Student: The target is a type II toxin-antitoxin system RelE/ParE family toxin from Chroococcales.
Target sequence: MTYKVRLTAKANKVYSEADPILKKKIAKCLKLLQETPKNYPQIKALKGEFAGKYRFRVGDYRVIYTVDDSQSQVIVLLIEHRNQAYRQ
Starting binder: MSEELREELASFISSMKVYARRTGSPPEALRRIALAERYLRRGITRREFEAMEDSFFDYIESQ

The two are predicted to dock like this:
């Protein structure tokens, strides 16, 4: 099963402005999310106030997203440095 | 080991196996999976589990 991955404007801004090395790592993440959005070592389901969301670890950054299985869709909400993740 | 930690470890092992399958089952990945499965049977502390996770993330990133 393949998921369609979409980014919010906020997440896309971080991705588009990332240096080439980080951008390549994020692109790899987005490709993996198309195929295995819930079960990969860098993925953790979030709890508490972020319940229903997931995090994919990309170096010092975290990709925060939701998965809609009924529509086979992943929405990337945020891409943030680990020191700032989950503060919003 | 608490039931919550056990479930987290089991889930992480499942994810390690997905990684191994997608990367051609490298011997080092298989070794780390076997070690994690041993911890599932014998127990592990939260701190030891987090150290194992970080070690596996470092391994993946070095590939």
């Amino acid at each position: 099963m393949t998921y369609k991955v979409r980014l919010t404007a906020k997440a896309n801004k971080v991705y588009s402005e990332a240096d080439p090395i980080l951008k390549k790592k994020i692109a790899k993440c987005l490709k993996l999310l198309q195929e295995t959005p819930k079960n990969y070592p860098q993925i953790k389901a979030l709890k508490g106030e972020f319940a229903g969301k997931y995090r994919f670890r990309v170096g010092d950054y975290r990709v925060i997203y939701t998965v809609d299985d009924s529509q086979s869709q992943v929405i990337v909400l945020l891409i943030e440095h680990r020191n700032q993740a989950y503060r919003q | 080991m608490s039931e919550e930690l056990r479930e987290e470890l089991a889930s992480f092992i499942s994810s390690m196996k997905v990684y191994a399958r997608r990367t051609g089952s490298p011997p080092e990945a298989l070794r780390r999976i076997a070690l994690a499965e041993r911890y599932l049977r014998r127990g592990i502390t939260r701190r030891e589990f987090e150290a194992m996770e970080d070690s596996f993330f470092d391994y993946i990133e070095s590939q």
Both the structures and the verdicts on binding here are computed, the verdicts coming from how well each predicted interface scores, and nothing is measured. The first round makes one swap, S11Q, on the binder's helix 1. How does it do?

Tutor: S11Q is predicted to be advantageous, so it joins the working design. In the starting model, binder S11 only grazes N39, a loop residue of the target. Q11 forms a hydrogen bond with N39 instead. A longer polar side chain can reach a polar neighbour that serine can't, which may be the source of the gain.

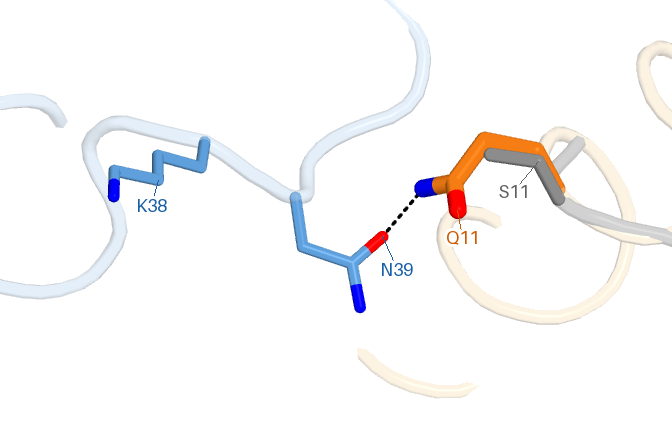
Close-up of S11Q, with the old side chain in gray, the new one in orange, and target residues K38 and N39 in blue. Throughout, dashed lines are the polar contacts of just the one model drawn; the text follows the consensus of the predictions, so the two can differ.

Student: Next come two swaps together: F12L on helix 1 and I60A on helix 3. What happens to binding?

Tutor: Predicted affinity falls sharply, and the working design stays as it is. Binder F12 and I60 both pack against P41 in a target loop. With both trimmed, the model no longer settles on a reliable way to dock, so there are no new contacts to read. Leucine and alanine offer less bulk to P41, which probably hurts, but the pair can't tell us which loss matters more.

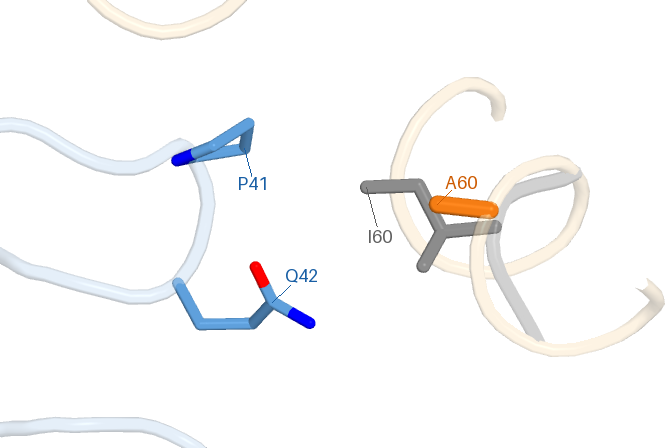
Close-up of I60A, with the variant laid onto the earlier design's pose and target residues P41 and Q42 drawn.

Student: This round pairs F56M with D58N, both on helix 3. Which way does it go?

Tutor: The predicted effect is strongly positive, and both swaps are carried forward. Binder F56 packs on target P41, and M56 does the same. Position 58 has no lasting contact with the target before or after. Methionine is still greasy enough to suit a proline, but the contacts barely change, so they don't explain so large a gain. Nor can it be divided between the two swaps.

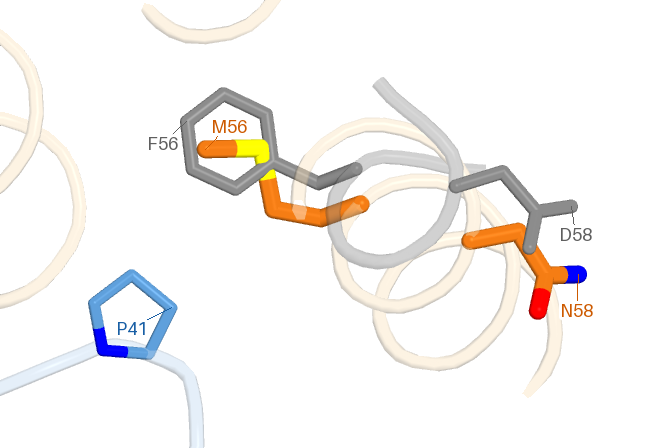
Close-up of F56M and D58N, with target residue P41 drawn.

Student: Now a single swap on helix 2, L35E. Does it matter, so far into the binder's middle?

Tutor: It does: L35E is predicted to be severely damaging, and it is dropped. Neither L35 nor E35 on the binder has a steady target contact, yet the whole pose shifts. Binder Q11, S14 and S15 all lose their hydrogen bonds to target N39. In exchange, M16 packs on P41, R22 bonds to the backbone of N39, and the backbone of E50 bonds to R57. Putting a charge where an oily side chain was may disturb the binder itself, though the contacts can't confirm that.

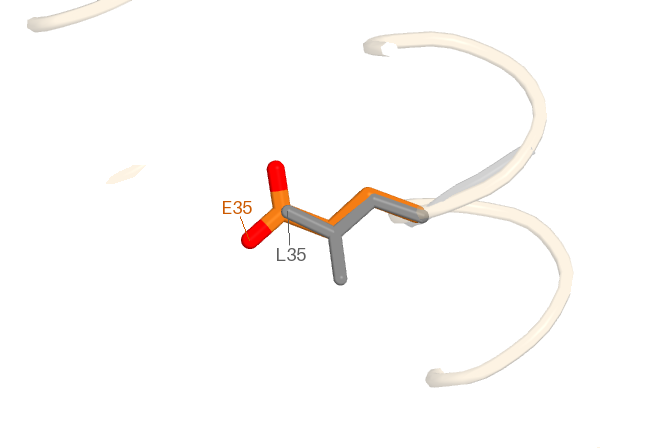
Close-up of L35E, with the old binder laid onto the new pose and no target residue close enough to be drawn.

Student: Two swaps again: Y39L on helix 2 and F57S on helix 3. How do they fare?

Tutor: They are predicted to be tolerated, with affinity about level, so the working design doesn't change. Binder Y39 has no steady target contact, and L39 has none either. F57 packs on the target's Q42, R57 and G59, while the much smaller S57 keeps only R57. Losing that much contact at so little cost suggests the large ring isn't essential at position 57, unless Y39L is quietly compensating.

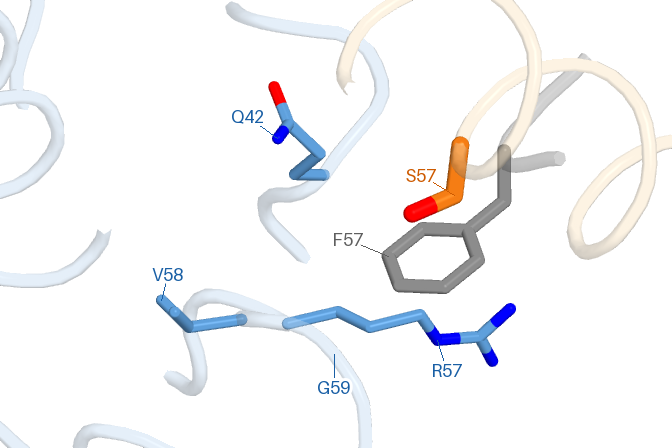
Close-up of F57S, with target residues Q42, R57, V58 and G59 drawn.

Student: This round brings F12R on helix 1 and M56L on helix 3. What is the verdict?

Tutor: The pair is predicted to bind far worse and is set aside. Both original side chains, F12 and M56, lie against target P41. After the swaps, the predicted docking is too uncertain to interpret. Arginine puts a positive charge where a greasy ring was, a likely problem beside a proline, but M56L may share the blame.

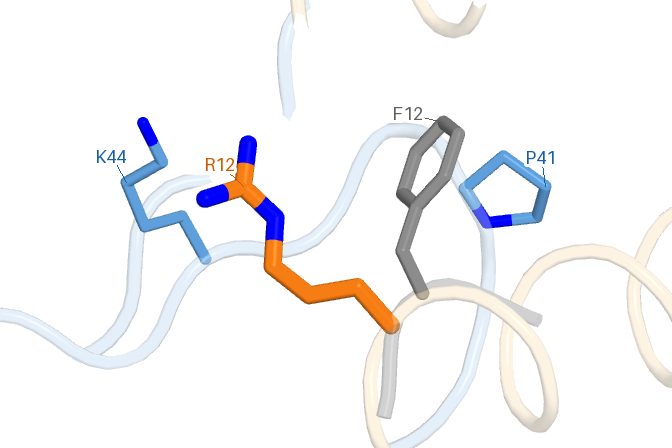
Close-up of F12R, with the variant laid onto the earlier design's pose and target residues P41 and K44 drawn.

Student: F12I and F57H come next, one on helix 1 and one on helix 3. Better or worse?

Tutor: Much worse, by prediction, so neither is kept. Binder F12 packs on target P41, but I12 makes no steady contact at all. H57 looks busy: its side chain bonds to the backbone of P41 and to R57, and it packs on R57, though F57's contacts with Q42 and G59 are gone. Elsewhere, binder M16 picks up P41 and I60 loses Q42. The new hydrogen bonds don't rescue the design, perhaps because isoleucine lacks the flat ring that covers P41.

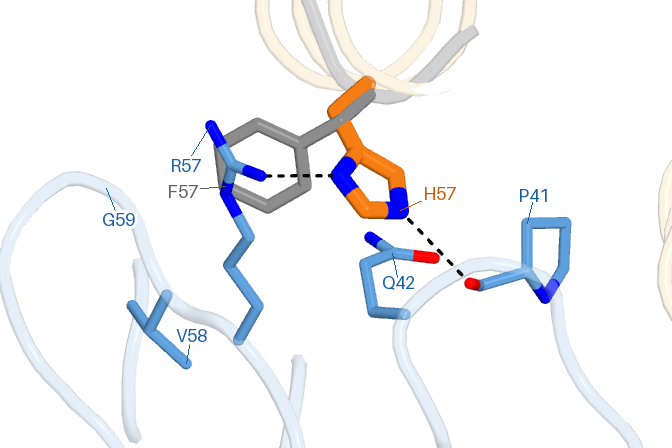
Close-up of F57H, with target residues P41, Q42, R57, V58 and G59 drawn.

Student: Here the swaps are D54Q and I60Q, both on helix 3. What do they do?

Tutor: Predicted affinity drops a long way, and the working design stands. Binder D54 forms a salt bridge with R57 on a target strand, and I60 packs on P41 and Q42. Glutamine has no charge to offer an arginine, and it is a polar stand-in for an oily side chain beside P41. Either change could do harm. The model gives no dependable pose for the pair, so the two can't be separated.

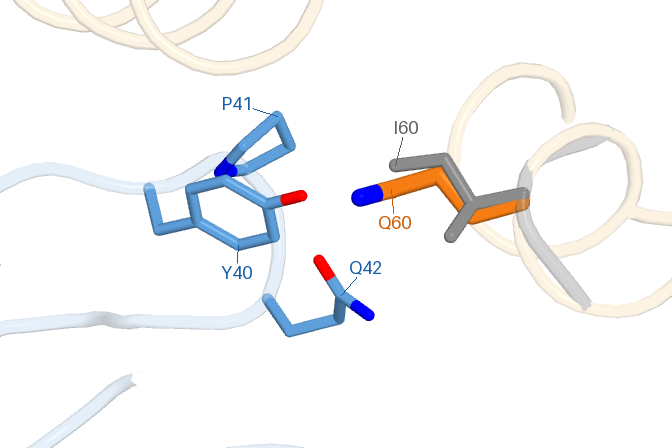
Close-up of I60Q, with the variant laid onto the earlier design's pose and target residues Y40, P41 and Q42 drawn.

Student: L35E returns on helix 2, this time with F57N on helix 3. Does the company change anything?

Tutor: Yes: together they are predicted to be advantageous, and both enter the working design. E35 on the binder still touches nothing steadily. N57 packs on target Q42 and R57, giving up only F57's contact with G59. Since L35E alone does great harm, N57 must be what turns the result around in its presence. A small polar side chain may suit polar Q42 and charged R57, but the contacts don't show why E35 becomes acceptable, and F57N has no round of its own.

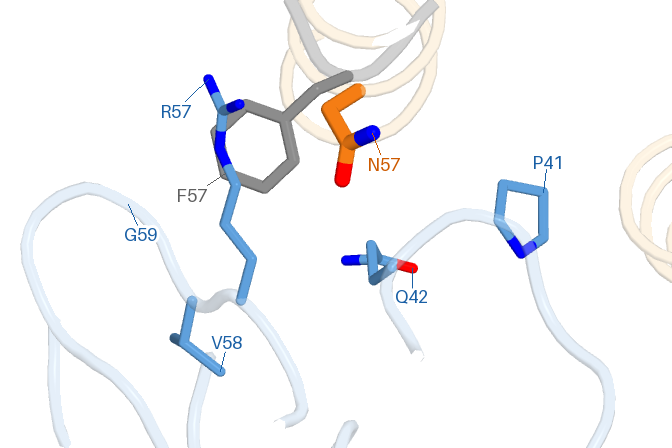
Close-up of F57N, with target residues P41, Q42, R57, V58 and G59 drawn.

Student: One swap now, E61T, near the end of helix 3. What follows?

Tutor: E61T is predicted to be highly damaging and goes no further. The side chain of binder E61 bonds to the backbone of G59, in a target loop. T61 loses that and merely brushes K25, and the salt bridge between binder E53 and target K44 disappears too. Threonine is shorter and uncharged, so it probably can't do glutamate's job. As the only swap, it carries the whole loss.

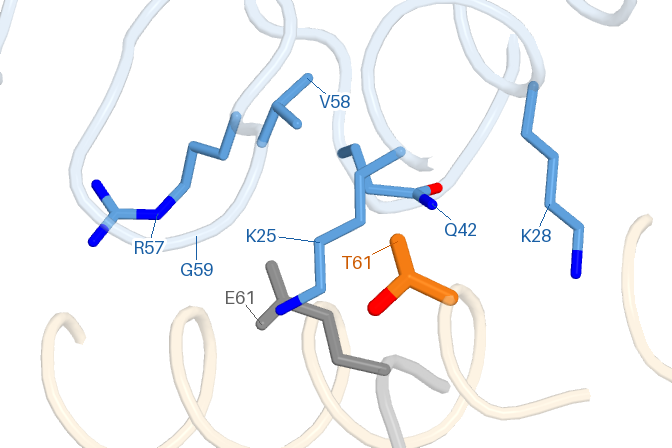
Close-up of E61T, with target residues K25, K28, Q42, R57, V58 and G59 drawn.

Student: What about F12I on helix 1 with I60Y on helix 3?

Tutor: The predicted effect is heavily negative, and the working design is unchanged. Binder F12 and I60 both pack on target P41, and with the two replaced the model can't place the binder with any certainty. The new tyrosine at 60 doesn't make up for the ring removed at 12. Perhaps an aromatic group is needed at that particular spot, though I60Y may be harmful in its own right.

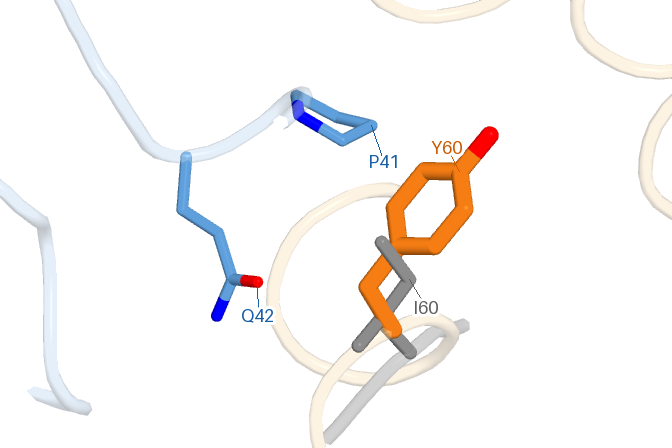
Close-up of I60Y, with target residues P41 and Q42 drawn.

Student: This round changes two helix 1 residues, S15N and Y19H. How does it turn out?

Tutor: The variant is predicted to bind far worse, so both swaps are dropped. N15 still packs on target N39, Y40 and P41, and H19 still packs on Y40 and P41, as S15 and Y19 do. What changes is the hydrogen bonding. The bond from S15's backbone to N39 is lost, and N15's side chain bonds to the backbone of Y40 instead. Binder Q11 and S14 also let go of N39, and E53 loses K44. The bulkier asparagine may push the helix out of place, but H19 can't be cleared.

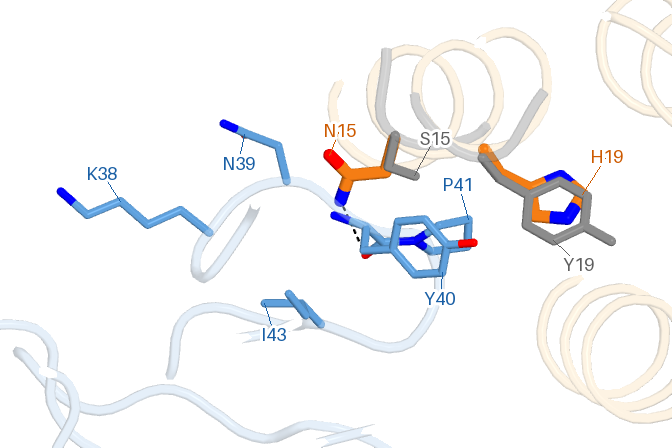
Close-up of S15N and Y19H, with target residues K38, N39, Y40, P41 and I43 drawn.

Student: On helix 3, M56F and N57Y arrive together. Where does that leave binding?

Tutor: Predicted affinity decreases, plainly but not drastically, and the swaps are not kept. F56 packs on target P41 just as M56 does. Y57 even adds contact: it packs on P41 as well as Q42 and R57, and its side chain bonds to the backbone of P41. More contact doesn't bring a better prediction here. Two bulky rings side by side may be harder to fit, but that is only a guess.

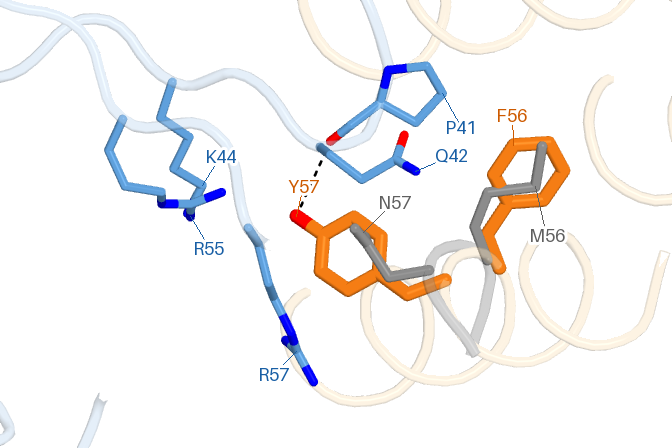
Close-up of N57Y and M56F, with target residues P41, Q42, K44, R55 and R57 drawn.

Student: Back on helix 1, the swaps are E8G and Q11A. What is the effect?

Tutor: Close to none: the pair is predicted to be tolerated, and the working design stays put. Binder E8 only skims target K47, and G8 doesn't touch the target steadily. A11 gives up Q11's hydrogen bond to N39. Meanwhile, binder N58 gains a hydrogen bond to R57, and E61 a salt bridge with it. Those gains may offset the loss, so the Q11 bond looks helpful at most, not essential.

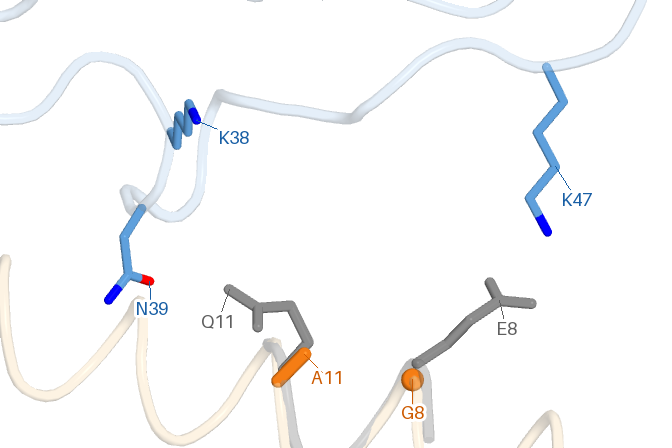
Close-up of Q11A and E8G, with target residues K38, N39 and K47 drawn.

Student: Next is F12Y, alone on helix 1. Does the added hydroxyl matter?

Tutor: Hardly: predicted affinity holds about level, and F12 remains in the working design. Y12 packs on target P41 as F12 does, while binder N57 loses its contact with Q42. Tyrosine keeps the aromatic ring, which is probably why it passes.

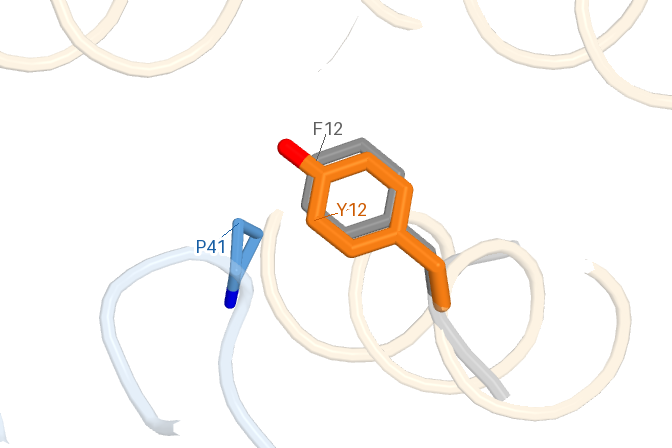
Close-up of F12Y, with target residue P41 drawn.

Student: Now S15W and Y19I, both on helix 1. What does the prediction say?

Tutor: It says the pair is badly damaging, and the working design is kept. Binder S15 is small, packs on target N39, Y40 and P41, and bonds to N39 through its backbone. Y19 packs on Y40 and P41. After the swaps, no trustworthy docking emerges. Tryptophan is probably too large for so close a spot, while isoleucine removes a ring, and the round can't weigh one against the other.

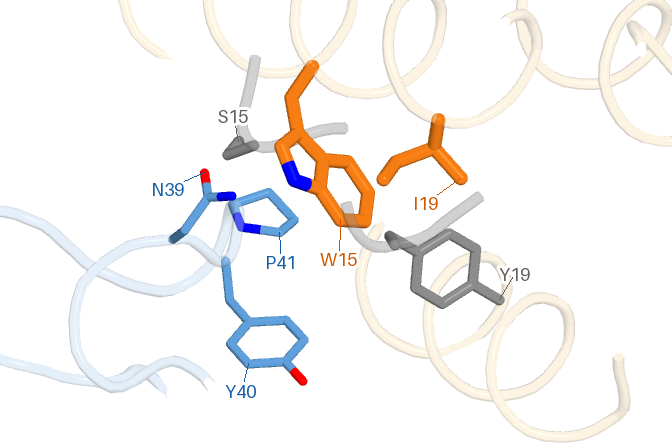
Close-up of S15W and Y19I, with target residues N39, Y40 and P41 drawn.

Student: F12M on helix 1 is joined by N57Q on helix 3. How does this pair do?

Tutor: Predicted affinity falls steeply, and neither swap survives. Binder F12 packs on target P41, and N57 on Q42 and R57, but the variant's pose is too unsure to show what replaces them. Methionine is oily but has no ring, which may be the trouble at 12. The longer glutamine at 57 could also contribute.

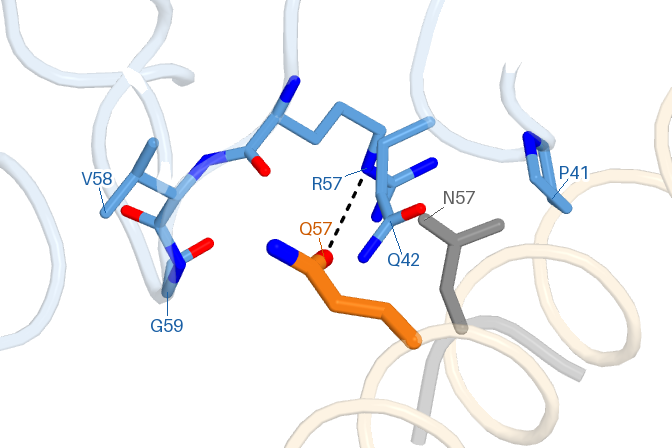
Close-up of N57Q, with target residues P41, Q42, R57, V58 and G59 drawn.

Student: And Q11N, by itself on helix 1?

Tutor: It is predicted to be neutral, so Q11 stays. The shorter N11 only grazes target N39 where Q11 bonds to it, and binder N58 gains a hydrogen bond to R57. As with Q11A, losing the N39 bond costs nothing visible, perhaps because of that new bond.

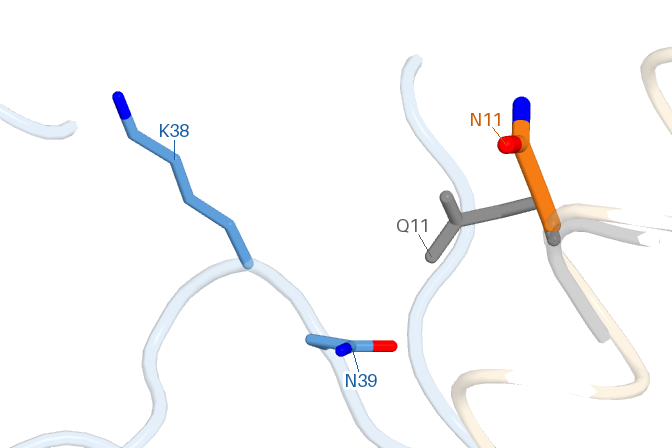
Close-up of Q11N, with target residues K38 and N39 drawn.

Student: Which design stands at the end, and how does it compare with the start?

Tutor: The best is the one reached with L35E and F57N. It carries S11Q, L35E, F56M, F57N and D58N, and it is predicted to bind far better than the starting design.
Final binder: MSEELREELAQFISSMKVYARRTGSPPEALRRIAEAERYLRRGITRREFEAMEDSMNNYIESQ

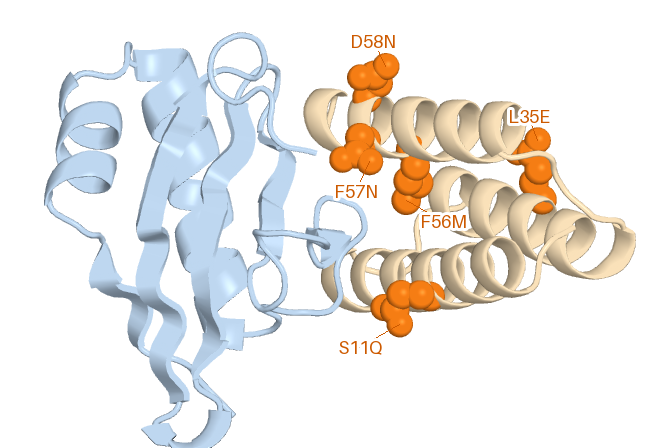
The whole final complex, with the target in pale blue, the binder in pale orange, and the side chains that differ from the start as orange spheres.

Student: So what does this target want from a binder?

Tutor: Above all, the predictions favor a greasy cover for the target's P41. At binder position 12 that means an aromatic ring: F and Y do equally well, while L, I, M and R all appear in rounds that fail badly, though never alone. I60 looks worth keeping, since A, Q and Y each sit in a failed pair. At 56, M is the favored choice, but it is only ever tested in company.

Beside P41, the loop residues N39 and Y40 favor a small S15 and an aromatic Y19, with the caveat that those two always change together. A polar side chain at 11 is a mild preference at best, as A and N match Q.

Around the target's R57 and Q42, a small polar N57 is favored over a bulky ring, at least when E35 is present. L35E without it is a mistake by these predictions. E61 is the clearest single requirement, because E61T alone is costly. Acidic D54 and E53 pair with target R57 and K44, and basic R22 pairs with E35. Keeping those charges is sensible, although D54 is tested only alongside I60Q, and E53 and R22 are never swapped.

What to avoid, then, is losing the ring at 12, crowding position 15, or judging a swap by its number of contacts alone.